Side-chain edits in a nanobody against a pyrin domain-containing protein

The starting design was a nanobody (VHH) modelled against a pyrin domain-containing protein from Sauria, of which the sequence here may be just one domain.

Target: MEKTVKDHLVYKIRELGQDELKEFKSKLNTFPVKEGYNRIPWGELEKADVLDVVRKLIGYYKEDYAVEVTVKLLTDINKRDLAERLLKETGTALQRESGSSIVSPKQPIHLGNTS

Starting nanobody: EVQLVESGGGLVQPGGSLTLSCAASGFRFILFEMAWYRQAPGKKRELVAGIGIVGTTDYADSVKGRFTISRDNAKNSVYLQMNSLRAEDTAVYYCAAGELTGTDDEAAADYWGQGTLVTVSS

This is the structural model for those sequences.
């Protein structure tokens, strides 16, 4: 049985230790979300368990952006191996819905203009 | 060592097509946003197209509908399909890579390729 994006998020976030989950939730609360999305208030995260956090991620950001946000946060807390596994495991599920973007983000993704 | 190696540039007539490729090595490609930039003589380097880690794309207004960016994580490669080329598309095209962080809206480019020249002339 193929796992959903929700399942992958749960499995990966569940691998965080207690202090790491606390840091993850804190950074999620202050995440600089792109235009068209709302920040998740601290009151919804403070006492949230892993399942609650994942429901909030998908509810606020949809599957594609939820995965992107999660990868950014995992990278920031030095969990790059976990972030890489999440992306590899969700790539098939996201791609199955369409040949390109499954849910078109309302804001484009840009690399900064650095030289 | 990190490398981004562009290929596929050349001379093409207006209305023609080219495919640019960028082969990446030395970093965790899947965790990086990839982009194509271009620089025409005497002009600033400008973003042409970007592709995020979940496949979301963005394009400069001047190339929308004509150019398509894609990535192949298994081959650590990013591509730019350029159709309906115009004289103003003449430039050196650069592959760029930026690691996303949880605190920024957009990645800054960490790595750049050497560039590949595209010349569109009548």
């Amino acid at each position: 049985m193929e796992k959903t994006v929700k399942d992958h998020l749960v499995y990966k976030i569940r691998e965080l230790g207690q202090d790491e989950l606390k840091e993850f939730k804190s950074k999620l609360n202050t995440f600089p979300v792109k235009e068209g999305y709302n920040r998740i208030p601290w009151g919804e995260l403070e006492k949230a368990d892993v399942l609650d956090v994942v429901r909030k991620l998908i509810g606020y950001y949809k599957e594609d952006y939820a995965v992107e946000v999660t990868v950014k946060l995992l990278t920031d807390i030095n969990k790059r191996d976990l972030a890489e596994r999440l992306l590899k495991e969700t790539g098939t599920a996201l791609q199955r819905e369409s040949g390109s973007s499954i849910v078109s983000p309302k804001q484009p993704i840009h690399l900064g203009n650095t030289s | 060592e990190v490398q981004l190696v562009e290929s596929g540039g050349g001379l093409v007539q207006p209305g023609g097509s080219l495919t640019l490729s960028c082969a990446a090595s030395g970093f965790r490609f899947i965790l990086f946003e990839m982009a194509w930039y271009r620089q025409a003589p005497g002009k600033k380097r400008e973003l042409v197209a970007g592709i995020g880690i979940v496949g979301t794309t963005d394009y400069a207004d001047s190339v929308k509908g004509r150019f398509t960016i894609s990535r192949d994580n298994a081959k650590n490669s990013v591509y730019l399909q350029m159709n309906s080329l115009r004289a103003e598309d003449t430039a050196v095209y650069y592959c760029a890579a930026g690691e996303l962080t949880g605190t920024d809206d957009e990645a800054a480019a960490d790595y750049w390729g050497q560039g590949t020249l595209v010349t569109v002339s009548s």

All structures and binding effects below are model predictions, so experiments might show something different. Residues are numbered sequentially along each chain, without an antibody numbering scheme.

The nanobody's CDR1 lay against a helical stretch of the target. Binder R28 rested on target R80 and formed salt bridges with D81 and E84, while binder I30 and L31 between them covered target R80, A83, E84, L87 and K88. In CDR2, I53 and V54 sat around target E68, and in CDR3, E99 paired with target R80. Binder E33 was close to a like charge, target E68. Toward the target's C-terminus, binder T56, E33, E106 and Y37 touched P105, I109, H110 and L111, respectively. This design was the first reference, meaning the best design so far, against which each variant was compared.

1. A107Q lengthened a CDR3 alanine that only grazed target H110. Predicted binding was essentially unchanged, and the edit was not kept. The pose shifted and the glutamine found no lasting partner, suggesting that this position contributed little.

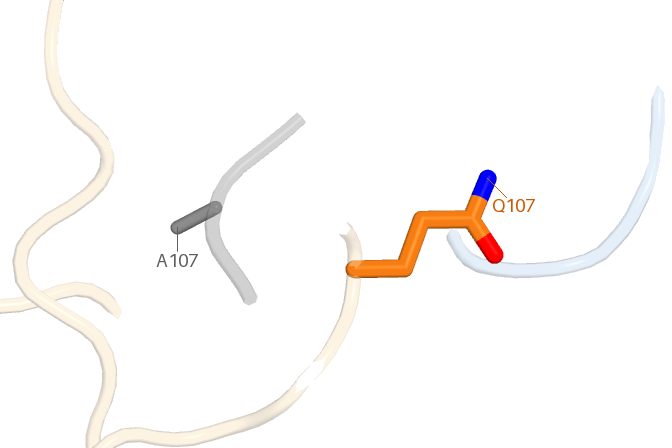
A107Q with the old binder laid onto the new pose, old side chain gray and new one orange; target residues, blue in close-ups, are too distant to be drawn here. In every panel, a dashed line is a polar contact in that particular model; the text follows the consensus of the predictions, so the two can differ.

2. E106A trimmed a CDR3 glutamate that lay against target H110. The variant ranked about the same, so the reference stayed. Alanine had no steady contact in the shifted pose, which implies that the H110 contact was worth little.

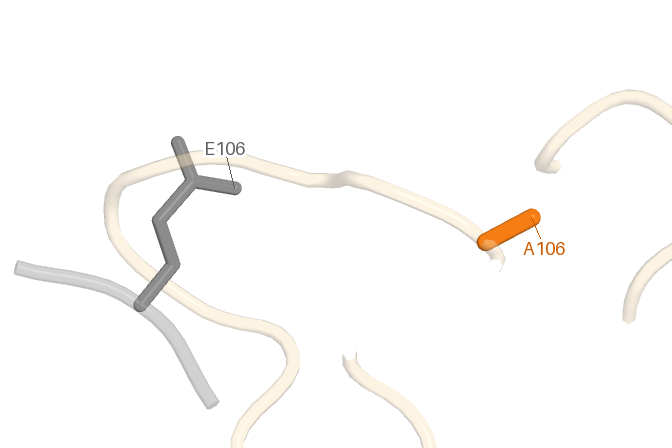
E106A, with the old binder laid onto the new pose and no target residue in range.

3. E33L replaced the CDR1 glutamate that touched target I109 and sat near target E68. Predicted affinity decreased, and the edit was dropped. The complex could not be modelled with confidence, so contacts cannot explain the loss. Removing an apparent charge repulsion with a hydrophobic residue was not enough to help.

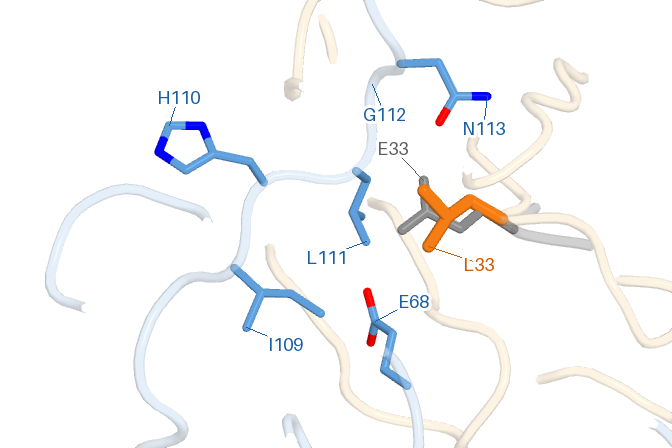
E33L with target E68 and the stretch from I109 to N113.

4. D104Y put an aromatic ring in place of a CDR3 aspartate that brushed target P32 and K72. This variant ranked better and became the reference. The nanobody adopted a different pose, yet Y104 made no steady contact with the target. The benefit may have been indirect, perhaps through the conformation of CDR3, but the contacts do not explain it.

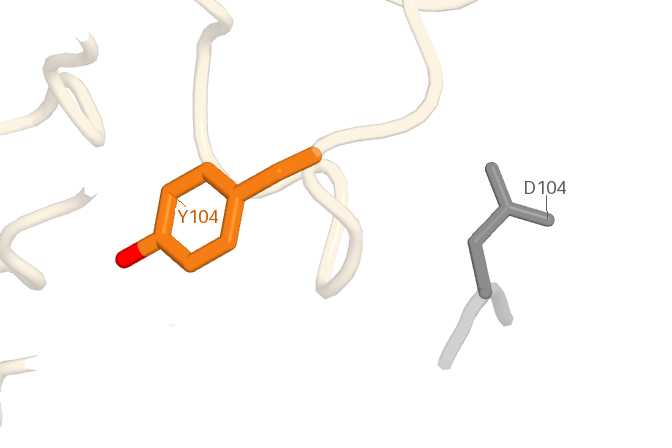
D104Y, with the old binder superimposed on the new pose and no target residue near enough to draw.

5. E33D shortened the binder's acidic side chain near target E68 by one methylene. Predicted binding was improved, and D33 joined Y104 in the reference. Although still close to E68, the aspartate formed a salt bridge with target K72, and a shift in pose brought binder I53 against that lysine too. The gain probably came from engaging K72, since the like charge remained.

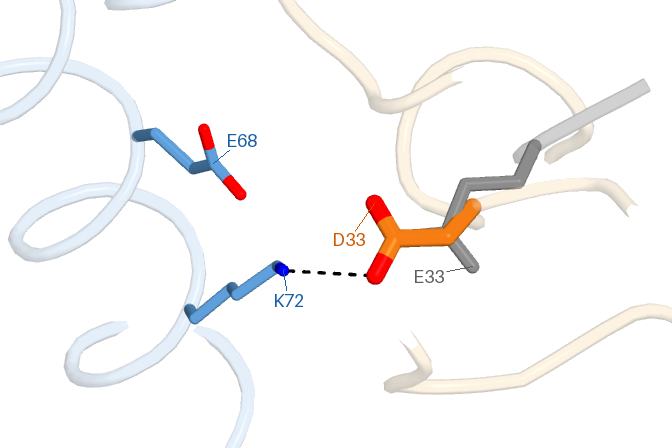
E33D with target E68 and K72.

6. I53V took one carbon off the CDR2 isoleucine that contacted target E68, V71, K72 and L87. Predicted affinity stayed about level, and the reference kept isoleucine. In the adjusted pose, valine reached only E68 and L87. A slightly smaller branched hydrophobic residue apparently filled this site well enough.

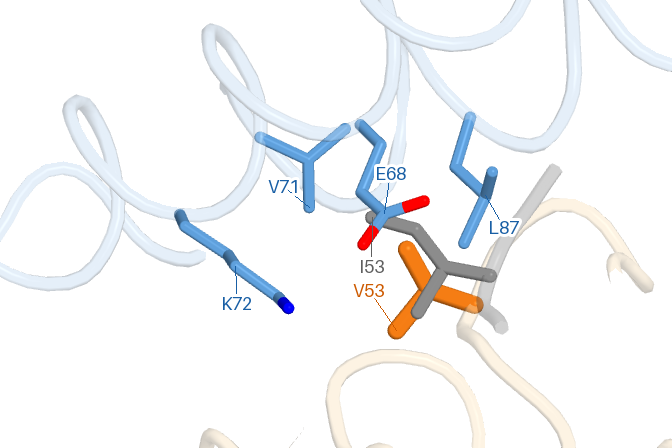
I53V among target E68, V71, K72 and L87.

7. T101P/G102Y changed adjacent CDR3 residues: the threonine hydrogen-bonded to target E68 and K72, and the glycine skimmed target K34. Predicted affinity increased, and both edits were carried forward. The pose moved, leaving P101 against target P32 and Y102 in marginal contact with K72. Adding proline and removing glycine both restrict a backbone, so a stiffer loop may have outweighed the lost hydrogen bonds. Neither edit can be credited alone.

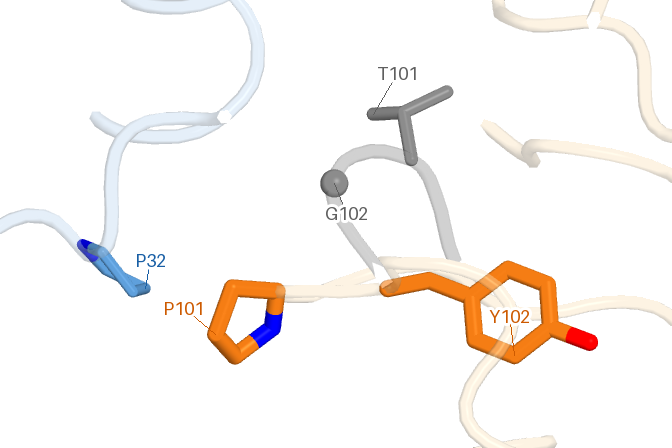
T101P/G102Y with target P32, the old binder laid onto the new pose.

8. V54Y enlarged a CDR2 valine that rested on target V67 and E68. The result was expected to be a much weaker binder and was discarded. Tyrosine reached target D64, V67, L87, T90 and L94 and hydrogen-bonded to the T90 backbone, but the pose shifted and binder R28 lost its packing against target R80. The ring probably gained its contacts at the expense of the fit elsewhere.

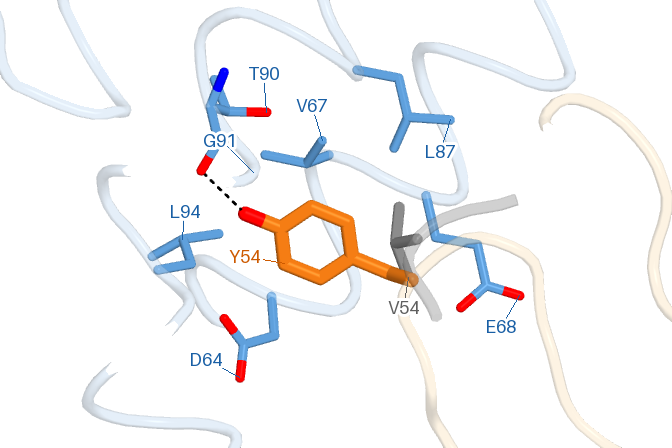
V54Y with target residues including D64, V67, E68, L87, T90 and L94.

9. G55E/P101R added charges at a CDR2 glycine with no steady target contact and at the proline touching target P32. The pair ranked far worse and was not kept. After a shift in pose, E55 grazed target Q107, R101 made a backbone hydrogen bond to target K72, and binder Y102 took over the P32 contact. Losing either glycine's backbone freedom or proline's rigidity could have hurt, and the two cannot be separated here.

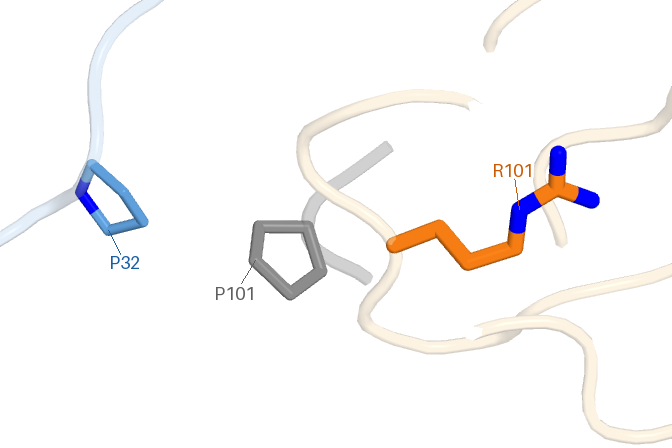
The P101R edit with target P32.

10. I51E/E99D altered a CDR2 isoleucine with no stable target contact and a well-connected CDR3 glutamate. That glutamate had a salt bridge to target R80, packing against T75 and a backbone hydrogen bond to K72. Predicted binding was reduced, so the reference stood. D99 paired with K72 instead of R80, and as the pose moved, binder L100 left target D76 while binder Y102 met target V33. Aspartate may have been too short to reach R80, though a charge at the usually inward-facing position 51 could also have been responsible.

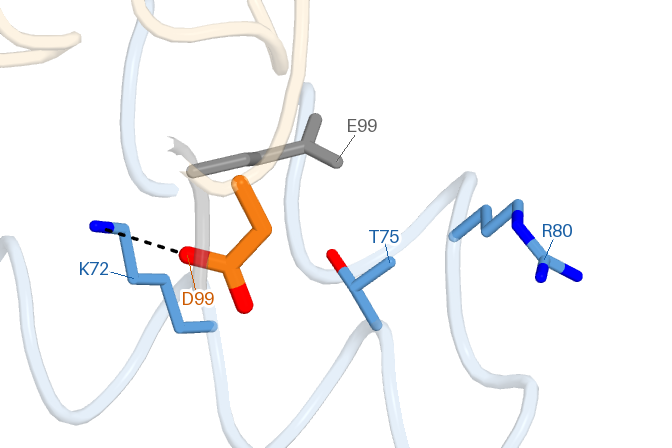
The E99D edit with target K72, T75 and R80.

11. D33L/T56S replaced the aspartate paired with target K72 and a CDR2 threonine in faint contact with target K34. Predicted affinity decreased sharply, and neither edit was retained. Neither new residue held a target contact, and in the shifted pose binder I53 came off target K72 and binder L100 off target D76. The missing salt bridge is the likelier cause, given that leucine also fared poorly in variant 3, but T56S may have contributed.

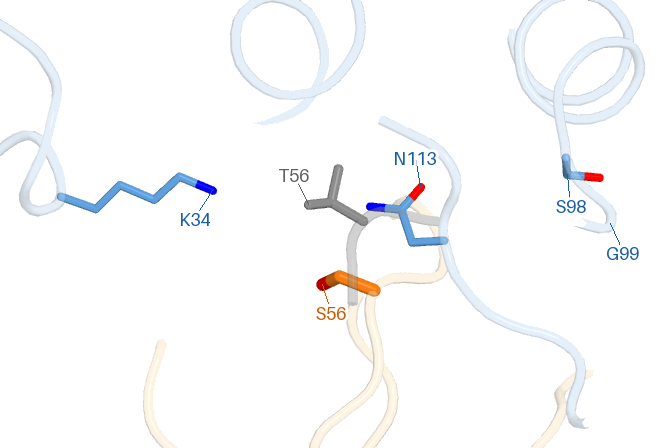
The T56S edit with target K34, S98, G99 and N113.

12. R28N swapped a short, neutral amide for the CDR1 arginine that lay along target R80 and formed salt bridges with D81 and E84. It ranked far worse than the reference and was rejected. The pose shifted, and asparagine managed only a hydrogen bond to E84. This acidic patch appears to call for a long, positively charged partner.

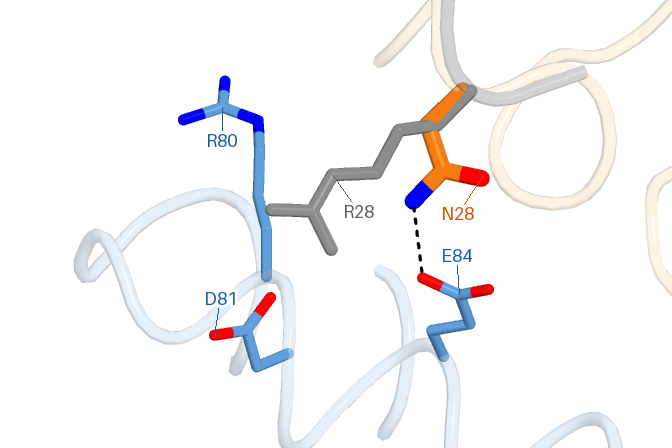
R28N with target R80, D81 and E84.

13. I53Y introduced a large ring where isoleucine nestled among target E68, V71, K72 and L87. Predicted binding was greatly reduced, and isoleucine stayed. No reliable pose emerged, so the new contacts are unknown. Since valine was tolerated, a reasonable inference is that tyrosine was too bulky for the space.

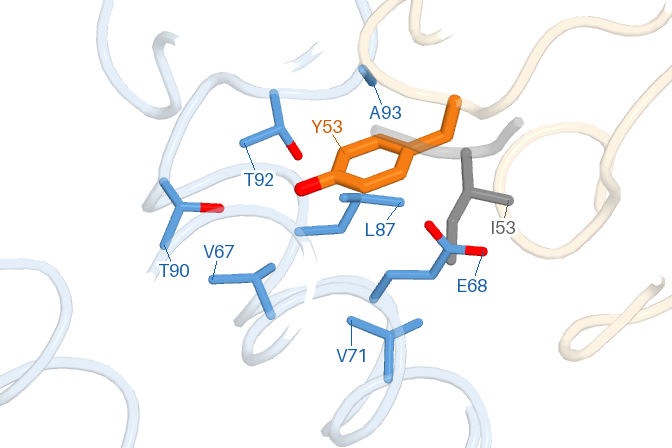
I53Y laid onto the earlier design's pose, with target residues including V67, E68, V71 and L87.

14. D33L/L100V combined removal of the aspartate bridging to target K72 with shortening of the CDR3 leucine that covered target K72, T75 and D76. This variant was expected to be a far weaker binder, leaving the reference as it was. Both positions lost steady contact as the pose shifted, although binder Y102 picked up target P32. Weaker engagement around K72 is a plausible cause, but the cost of L100V alone is unknown.

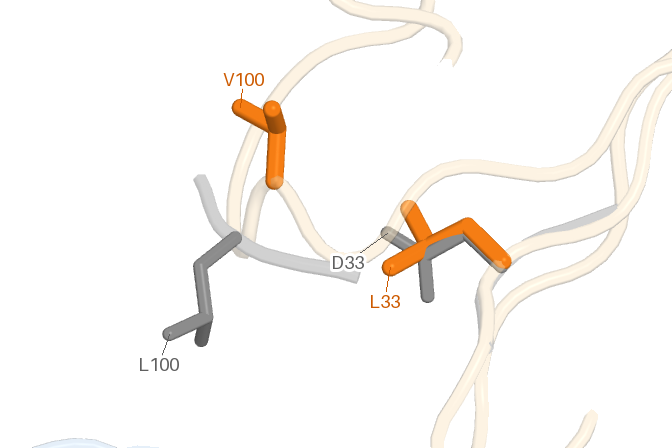
D33L/L100V, with the old binder laid onto the new pose and no target residue close enough to show.

15. I30F made an aromatic residue of the CDR1 isoleucine lying against target E84, L87 and K88. There was a large decrease in predicted affinity, and the edit was dropped. The nanobody's placement was too uncertain to assign contacts. Both side chains are hydrophobic, so size or shape was presumably the problem.

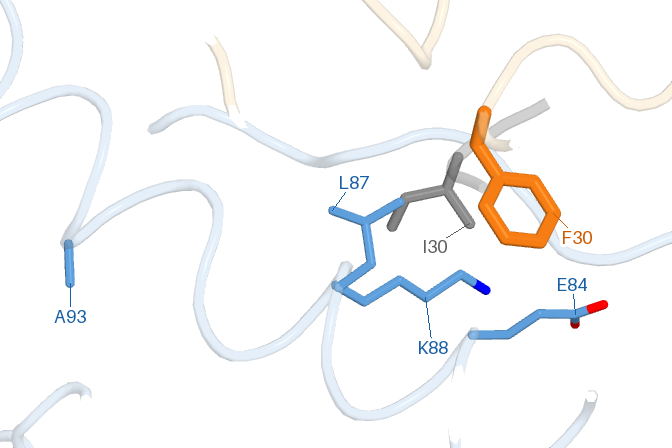
I30F with target E84, L87, K88 and A93.

16. D33E/P101N lengthened the acid paired with target K72 and replaced the proline resting on target P32. The combination ranked far worse and was set aside. E33 still formed the salt bridge, N101 had no lasting contact, and binder Y102 settled against P32 and K72 in a shifted pose. The bridge alone was evidently not sufficient. Glutamate had already ranked below aspartate in variant 5, and a looser CDR3 may have added to the loss.

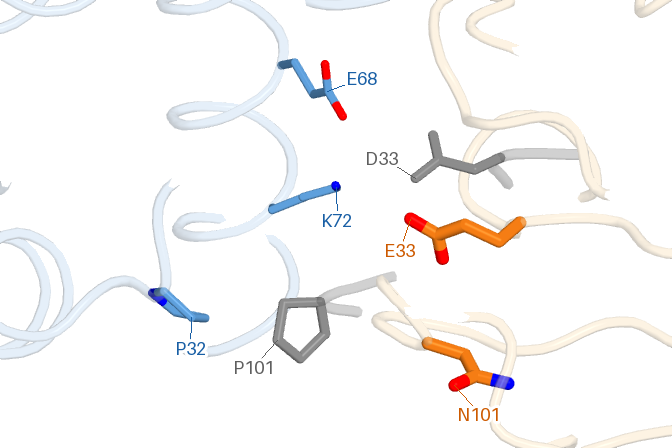
D33E/P101N with target P32, E68 and K72.

17. R28K put lysine in place of the arginine that contacted target R80, D81 and E84. Predicted binding was reduced, so arginine remained. Lysine preserved the salt bridges to D81 and E84 but no longer lay against R80 in the shifted pose. The loss was smaller than with asparagine, suggesting that charge supplied part of arginine's value and the packing of its flat guanidinium group another part.

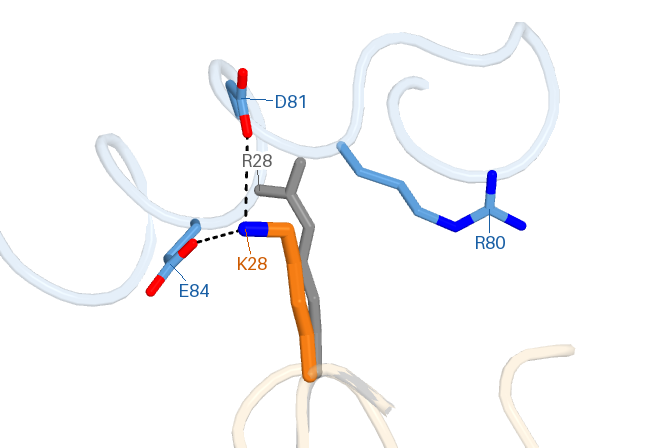
R28K with target R80, D81 and E84, the old binder laid onto the new pose.

The best design overall was variant 7, carrying E33D/T101P/G102Y/D104Y relative to the start. It ranked far better than the starting nanobody, and its interface was predicted with confidence.

Final nanobody: EVQLVESGGGLVQPGGSLTLSCAASGFRFILFDMAWYRQAPGKKRELVAGIGIVGTTDYADSVKGRFTISRDNAKNSVYLQMNSLRAEDTAVYYCAAGELPYTYDEAAADYWGQGTLVTVSS

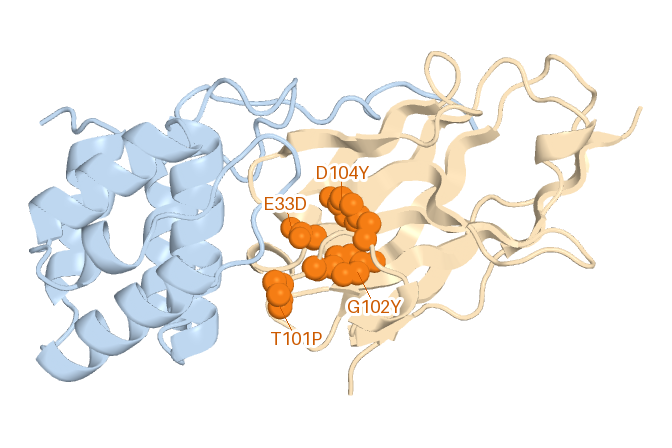
The whole final complex, with the target pale blue, the binder pale orange and side chains that differ from the start as orange spheres.

For this target, the predictions favor a binder that covers the helical surface from V67 to K88 and matches its charges locally. That means arginine at binder position 28 for target D81 and E84, aspartate at 33 for target K72, and probably glutamate at 99 for target R80. Around these pairs they favor aliphatic side chains: isoleucine at binder position 30, isoleucine or valine at 53, and valine at 54. Binder L31 and L100 also supplied packing, though neither was edited alone. In CDR3, they favor P101 with Y102, plus Y104, possibly for their effects on loop shape.

The predictions argue against aromatic rings at binder positions 30, 53 and 54, even where a ring adds contacts, and against replacing R28, even with lysine. They also disfavor exchanging the acid at 33 for leucine: despite the nearby target E68, that acid had a useful partner in target K72.